The target is an acyl-CoA thioester hydrolase from Roseobacteraceae.

Target sequence: MTRARGAYPWHTALPTRWADNDQYGHLNNATYFSLFDTALTLWQIETGFLGETVDSPRFLVVENGCRFFQELRFPDLIHAGLRCGRIGTSSFTLELALFRGTSEEAAATGFFAQVQVDAQSHRPSPLDAPRRALLEAIG

Starting minibinder: MNLAENLLWWLEDEDGEEDARILVAAKARYNGFYDEEDADELYDIIYGIFKKKKDNGEELDGDEIVKEALDELKRRKAAR

A model of the two together, with the target as the first chain:
């Protein structure tokens, strides 16, 4: 996963909260994943990626992880970057990075490997063309 | 859903190679192997173990194959 800000096609500003700081004055690890989840969810809302019906596919996280390079803390201004790595028939990897302010180098990077599953059978199901195009647009 | 069963299913599927590589790359990263080259090597080791066990008629267990392959990758990198 790259730390370069320019490698991430989609960005959003994220708020931090006073309570996000641990006893050492920095964001705890759980907050980093919450920020990643929030950024990912905002992209999903913006694009309609999840769909709106009972028959819409579900997306399961099969693995995730995070690397920490620099301290972040409230009240830092944080920008999250999102890109898509590999795309399979039913799966894809989303990569995220957190930047302090206008920094060109990520303070943290994360990944989410996900599988699309059918809402009823819970078996892997193929990405449709619109969803594949959305993922490719942030590739 | 059992993720180890998904790996085996994708390894057997002609169209499943990239899905298998995505899962294997995620397992590599979780275990501290962040380079794409390491993920590709882990995939090759996994596929080799899978083929050998399948050709020998052995029962296939995705979790055991991944564990064995990670041990092998660690051994190879320590020898370099």
């Amino acid at each position: 996963m790259t730390r370069a800000r320019g490698a991430y096609p989609w960005h959003t500003a994220l708020p931090t909260r006073w309570a996000d700081n641990d006893q050492y004055g920095h964001l705890n690890n759980a907050t980093y994943f919450s920020l990643f989840d929030t950024a990912l969810t905002l992209w999903q809302i913006e694009t309609g990626f999840l769909g709106e019906t009972v028959d819409s596919p579900r997306f399961l996280v099969v693995e995730n992880g995070c690397r920490f390079f620099q301290e972040l803390r409230f009240p830092d201004l944080i920008h999250a970057g999102l890109r898509c790595g590999r795309i399979g028939t039913s799966s894809f990897t989303l990569e995220l990075a957190l930047f302090r302010g206008t920094s060109e180098e990520a303070a943290a990077t994360g990944f989410f490997a996900q599988v699309q599953v059918d809402a009823q059978s819970h078996r892997p199901s193929p990405l449709d063309a619109p969803r594949r195009a959305l993922l490719e647009a942030i590739g | 859903m059992n993720l180890a069963e998904n790996l085996l299913w994708w390894l057997e599927d002609e169209d499943g190679e990239e899905d298998a590589r995505i899962l294997v790359a995620a397992k590599a990263r979780y275990n501290g192997f962040y380079d794409e080259e390491d993920a590709d090597e882990l995939y090759d080791i996994i596929y080799g173990i899978f083929k050998k066990k399948k050709d020998n008629g052995e029962e296939l267990d995705g979790d055991e194959i991944v564990k064995e392959a990670l041990d092998e990758l660690k051994r190879r990198k320590a020898a370099r």

All structures and binding changes here are computed predictions, not lab measurements.

Problem: Should I prioritize A26Q when choosing which binders to make?

Solution: No, predicted binding falls steeply, so the starting design remains the running best. The binder's A26, in helix 2, rests against target E63. With glutamine there, the binder cannot be placed confidently, which suggests there is little room for a longer side chain.

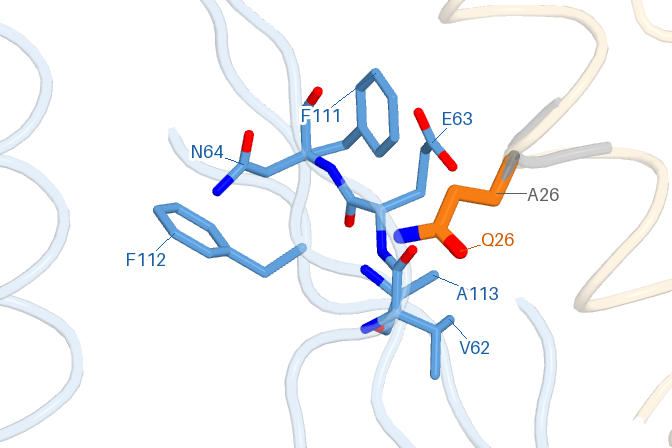
A26Q overlaid on the earlier pose near target E63 and F111, with the old side chain gray, the new one orange and target residues blue. Only one of the repeated predictions is pictured each time, with dashes for its possible hydrogen bonds; the discussion ignores those that don't recur across predictions.

Problem: Relative to the running best, is the W9Y variant a tighter or a looser binder?

Solution: Tighter, by prediction, and W9Y is carried forward. Both rings lie against target P124 from helix 1. Elsewhere, binder L3 moves from target V62 to P124, while binder A4 and E5 pick up target V115 and V62, respectively. Binder K27 loses its salt bridge to target E63. The smaller ring may let the helix settle differently.

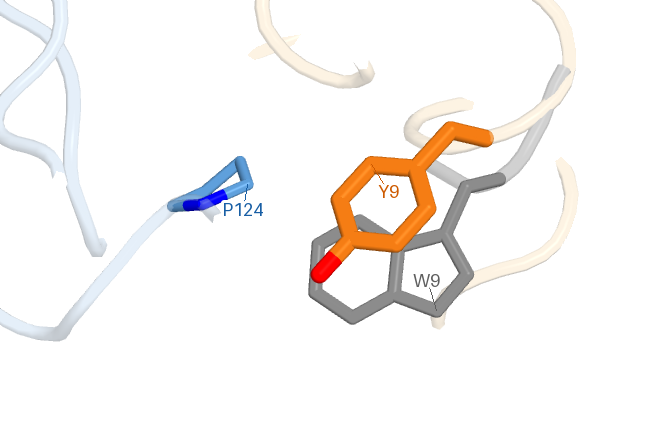
W9Y beside target P124.

Problem: Is the L3E variant a poorer binder than the running best?

Solution: Yes, it is predicted to be poorer. Leucine in helix 1 touches target R123 and P124, whereas the glutamate variant finds no reliable placement. Even with an arginine nearby, a negative charge seems a poor substitute for nonpolar packing.

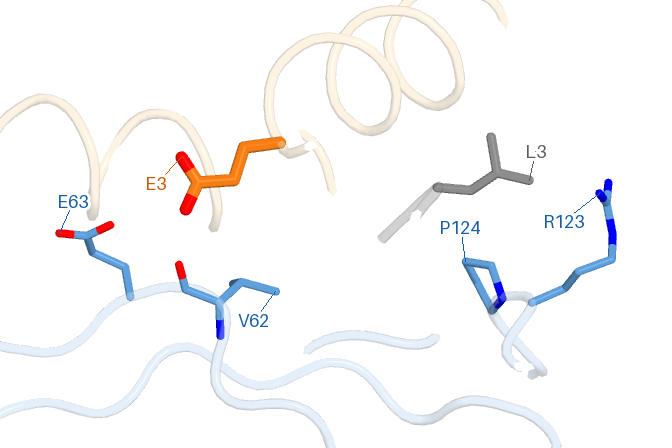
L3E overlaid on the earlier pose, with target V62, E63, R123 and P124.

Problem: Is the W10I variant likely to gain or lose affinity?

Solution: Likely neither; computed affinity holds, and the swap is not kept. Tryptophan in helix 1 spans target V115 and P124, while isoleucine reaches only P124. The binder shifts, trading several contacts, and new ones such as binder Y9 against target R123 may offset the loss.

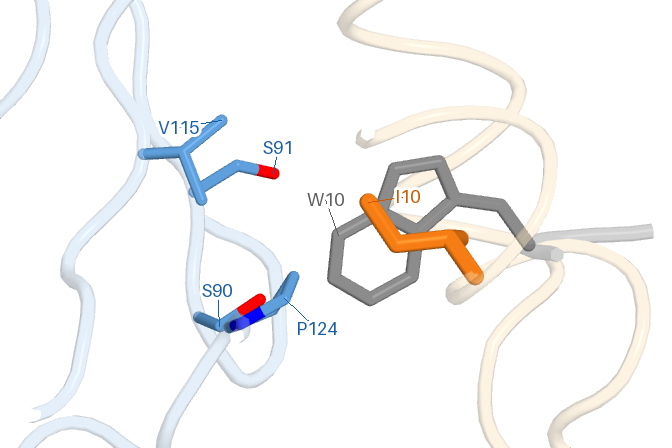
W10I with target S90, S91, V115 and P124.

Problem: How does the D19S variant stack up against the running best?

Solution: Far behind it in predicted binding. The binder's D19, in helix 2, hydrogen-bonds to the backbone of target T89, S90 and S91, and to the S91 side chain. A carboxylate suits such a cluster of hydrogen-bond donors. Serine is probably too short to span them, and no dependable pose emerges.

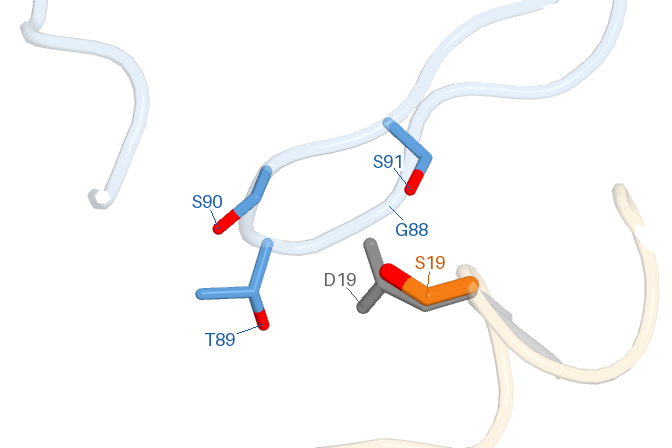
D19S overlaid on the earlier pose, with target G88 through S91.

Problem: Could you tell me whether the Y30S variant binds more tightly or more loosely than the running best?

Solution: Much more tightly, as modelled, so Y30S joins W9Y in the running best. Tyrosine in helix 2 only grazes target E63, but serine sits against it and donates a hydrogen bond. Binder L3 also moves onto target V62 and E63, and binder W10 reaches target T89. Shedding a bulky, nearly idle ring plausibly allows a closer fit.

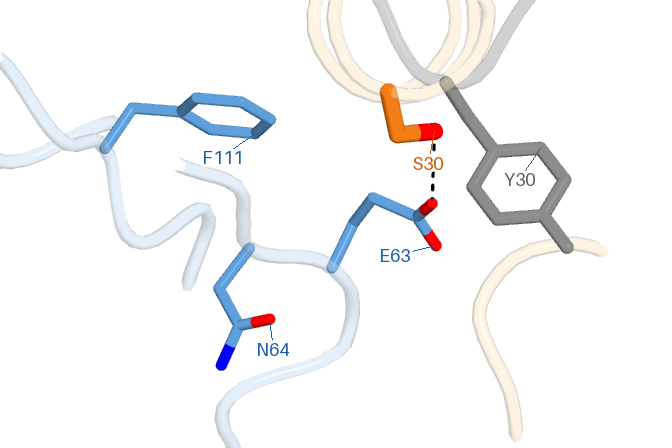
Y30S with target E63, N64 and F111.

Problem: Does K27F deserve priority among the binders to make?

Solution: No, expected binding drops sharply. In the running best, K27 in helix 2 again forms a salt bridge with target E63. Phenylalanine cannot pair with that charge, which may be why the variant's position on the target becomes uncertain.

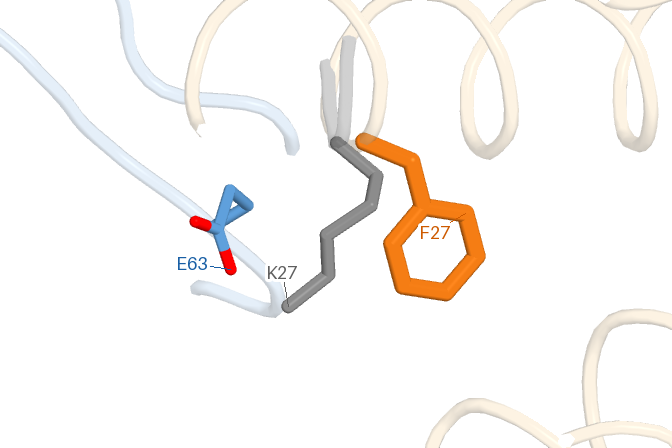
K27F beside target E63.

Problem: Compared with the running best, is the I22W variant tighter or looser?

Solution: Far looser, by prediction. The binder's I22, in helix 2, nestles among target R86, I87, S91 and F92. Tryptophan's double ring probably overfills this space, and the variant has no convincing pose.

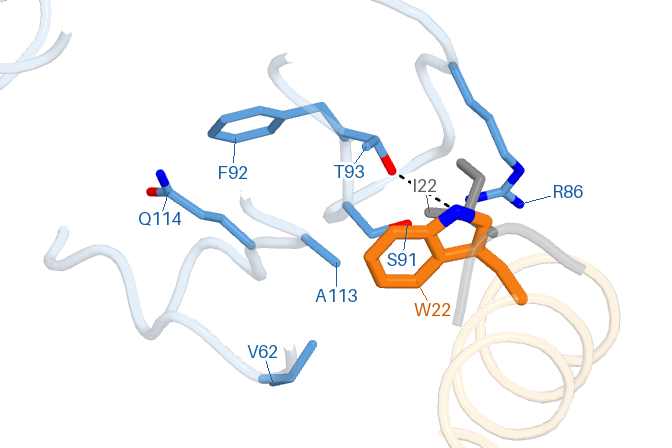
I22W with target R86, S91, F92 and T93.

Problem: Does the I22Y variant bind more poorly than the running best?

Solution: Yes, much more poorly in the prediction. Isoleucine's fit against target R86, I87, S91 and F92 again gives way to an uncertain placement. Tyrosine is smaller than tryptophan, but the site appears to prefer a compact, branched side chain to either ring.

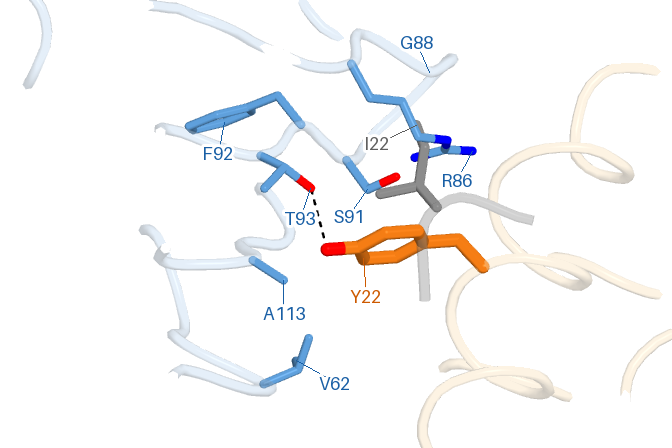
I22Y with target R86, G88, S91 and F92.

Problem: Should we expect the N6E variant to gain or lose affinity?

Solution: It is expected to lose affinity. Asparagine in helix 1 brushes target V62, V115 and P124, while glutamate makes firmer contact with V115. The contacts alone don't explain the loss, though holding a charge against a nonpolar patch may be costly.

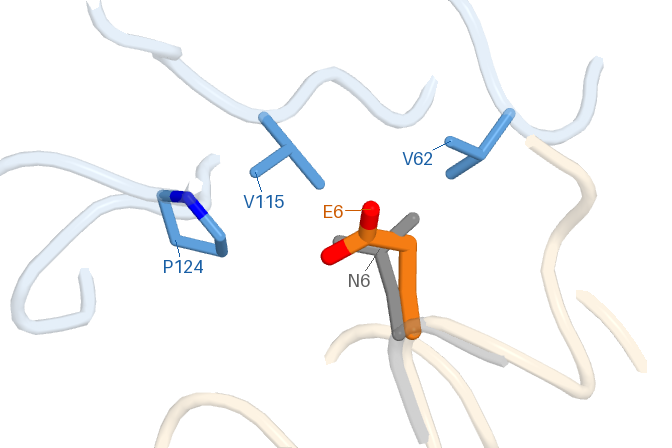
N6E with target V62, V115 and P124.

Problem: Where does the D19N variant stand against the running best?

Solution: Far behind on computed binding, with no trustworthy pose. Aspartate here hydrogen-bonds to the target backbone from T89 to S91, plus the T89 and S91 side chains. Asparagine is nearly the same size, but it is neutral and replaces one accepting oxygen with a donor group. Together with D19S, this points to a need for the carboxylate itself.

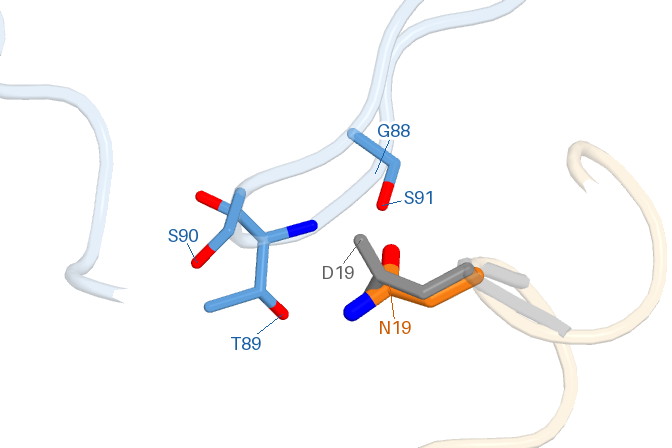
D19N overlaid on the earlier pose, with target G88 through S91.

Problem: Would you say the L3R variant binds more tightly or more loosely than the running best?

Solution: Much more loosely, the prediction says. Arginine keeps leucine's contacts with target V62 and E63 and even adds a salt bridge to E63, so the local contacts don't account for the drop. Farther off, binder W10 and D19 lose packing against target T89 and S91, respectively, hinting at a disturbed fit. A new salt bridge does not guarantee a better interface.

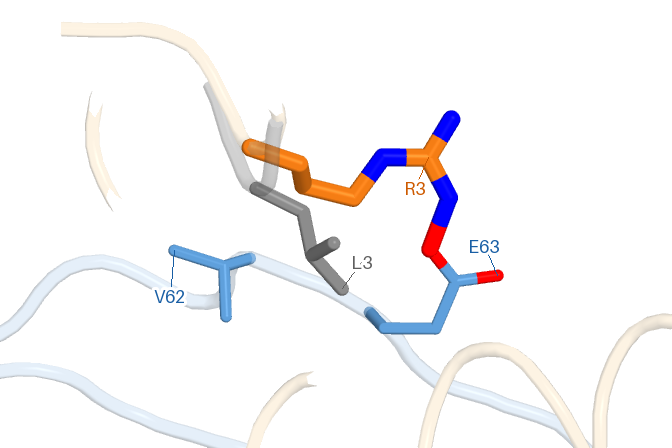
L3R with target V62 and E63.

Problem: Should K27Y move up my list of binders to make?

Solution: No, modelled binding falls a long way. Lysine's salt bridge to target E63 disappears, and tyrosine finds no lasting contact. A new bridge from binder E36 to target R86 does not make up for it. As with K27F, the missing positive charge is a likely cause.

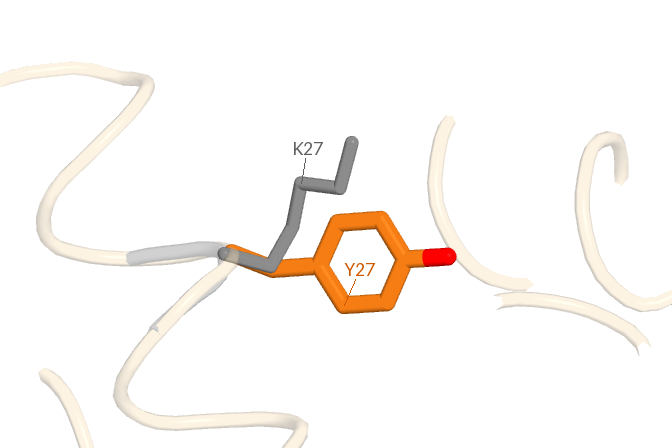
K27Y, with the old binder overlaid on the new pose.

Problem: Next to the running best, is the W10F variant a tighter or a looser binder?

Solution: Tighter, as computed, and W10F is carried forward with W9Y and Y30S. Tryptophan touches target T89, S90 and P124, and phenylalanine keeps S90 and P124 while exchanging T89 for V115. Binder N6 and L23 also gain contact with target V115 and V62, respectively. The smaller, wholly nonpolar ring may seat the binder better on this hydrophobic patch.

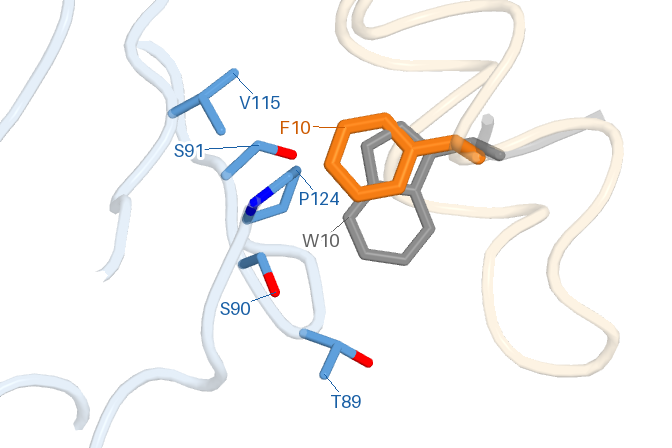
W10F with target T89, S90, V115 and P124.

Problem: Is the R29M variant a weaker binder than the running best?

Solution: No, it is predicted to be equivalent, and arginine stays. The binder's R29, in helix 2, pairs with target E95 and leans on target F111. Methionine keeps only F111, which binder A26 now touches too. Either the salt bridge contributes little or the extra packing compensates.

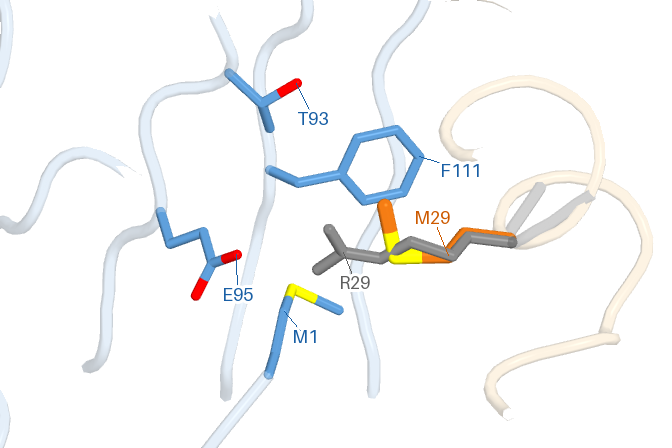
R29M with target E95 and F111.

Problem: Is a gain or a loss of affinity more likely for the Y9F variant?

Solution: Neither; predicted affinity is about level, so tyrosine stays. Both rings rest on target P124, a common pairing of aromatic ring and proline. The tyrosine hydroxyl appears to be dispensable.

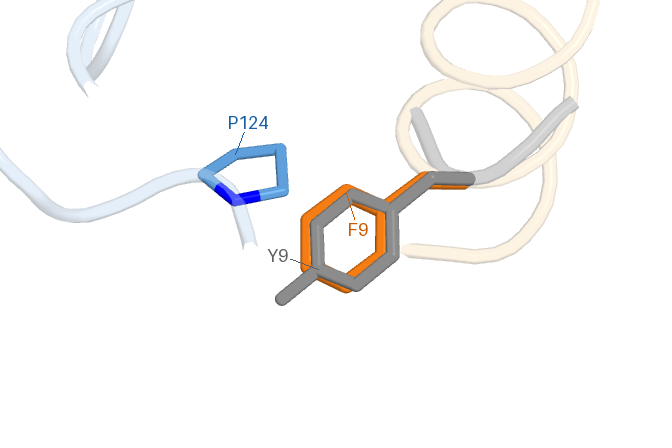
Y9F beside target P124.

Problem: How does the S30L variant compare with the running best on binding?

Solution: It is predicted to trail far behind. Leucine still touches target E63 but cannot make serine's hydrogen bond, and binder N6 loses contact with target V115. Since tyrosine also does poorly here despite its hydroxyl, the position seems to want a side chain that is both small and polar.

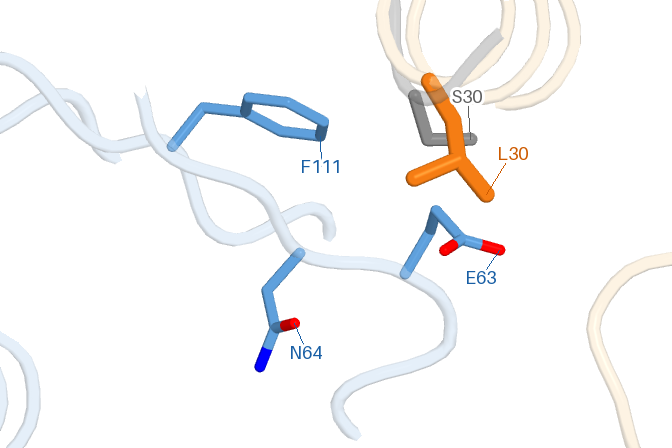
S30L with target E63, N64 and F111.

The best design overall carries W9Y, W10F and Y30S. It has a confidently modelled interface and is predicted to bind far better than the start.

Final sequence: MNLAENLLYFLEDEDGEEDARILVAAKARSNGFYDEEDADELYDIIYGIFKKKKDNGEELDGDEIVKEALDELKRRKAAR

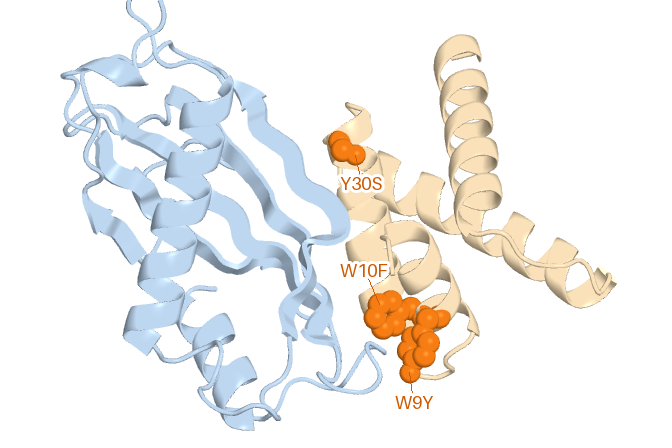
The whole final complex, with the target pale blue, the binder pale orange and the side chains that differ from the start as orange spheres.

So what does this target want? Along binder helix 2, the predictions favor aspartate at 19 to hydrogen-bond with target T89 through S91, and a compact isoleucine at 22 against target I87 and F92. Around target E63, they favor a small alanine at 26, a positive lysine at 27 and a hydrogen-bonding serine at 30. Position 29 is more forgiving, with either arginine or methionine covering target F111.

In binder helix 1, the predictions favor moderately sized hydrophobic groups facing target V62, V115 and P124: leucine at 3, tyrosine or phenylalanine at 9, and phenylalanine at 10. They argue against charges at binder position 3, glutamate at 6, neutral stand-ins at 19, aromatic rings at 22 or 27, and bulk at 26 or 30.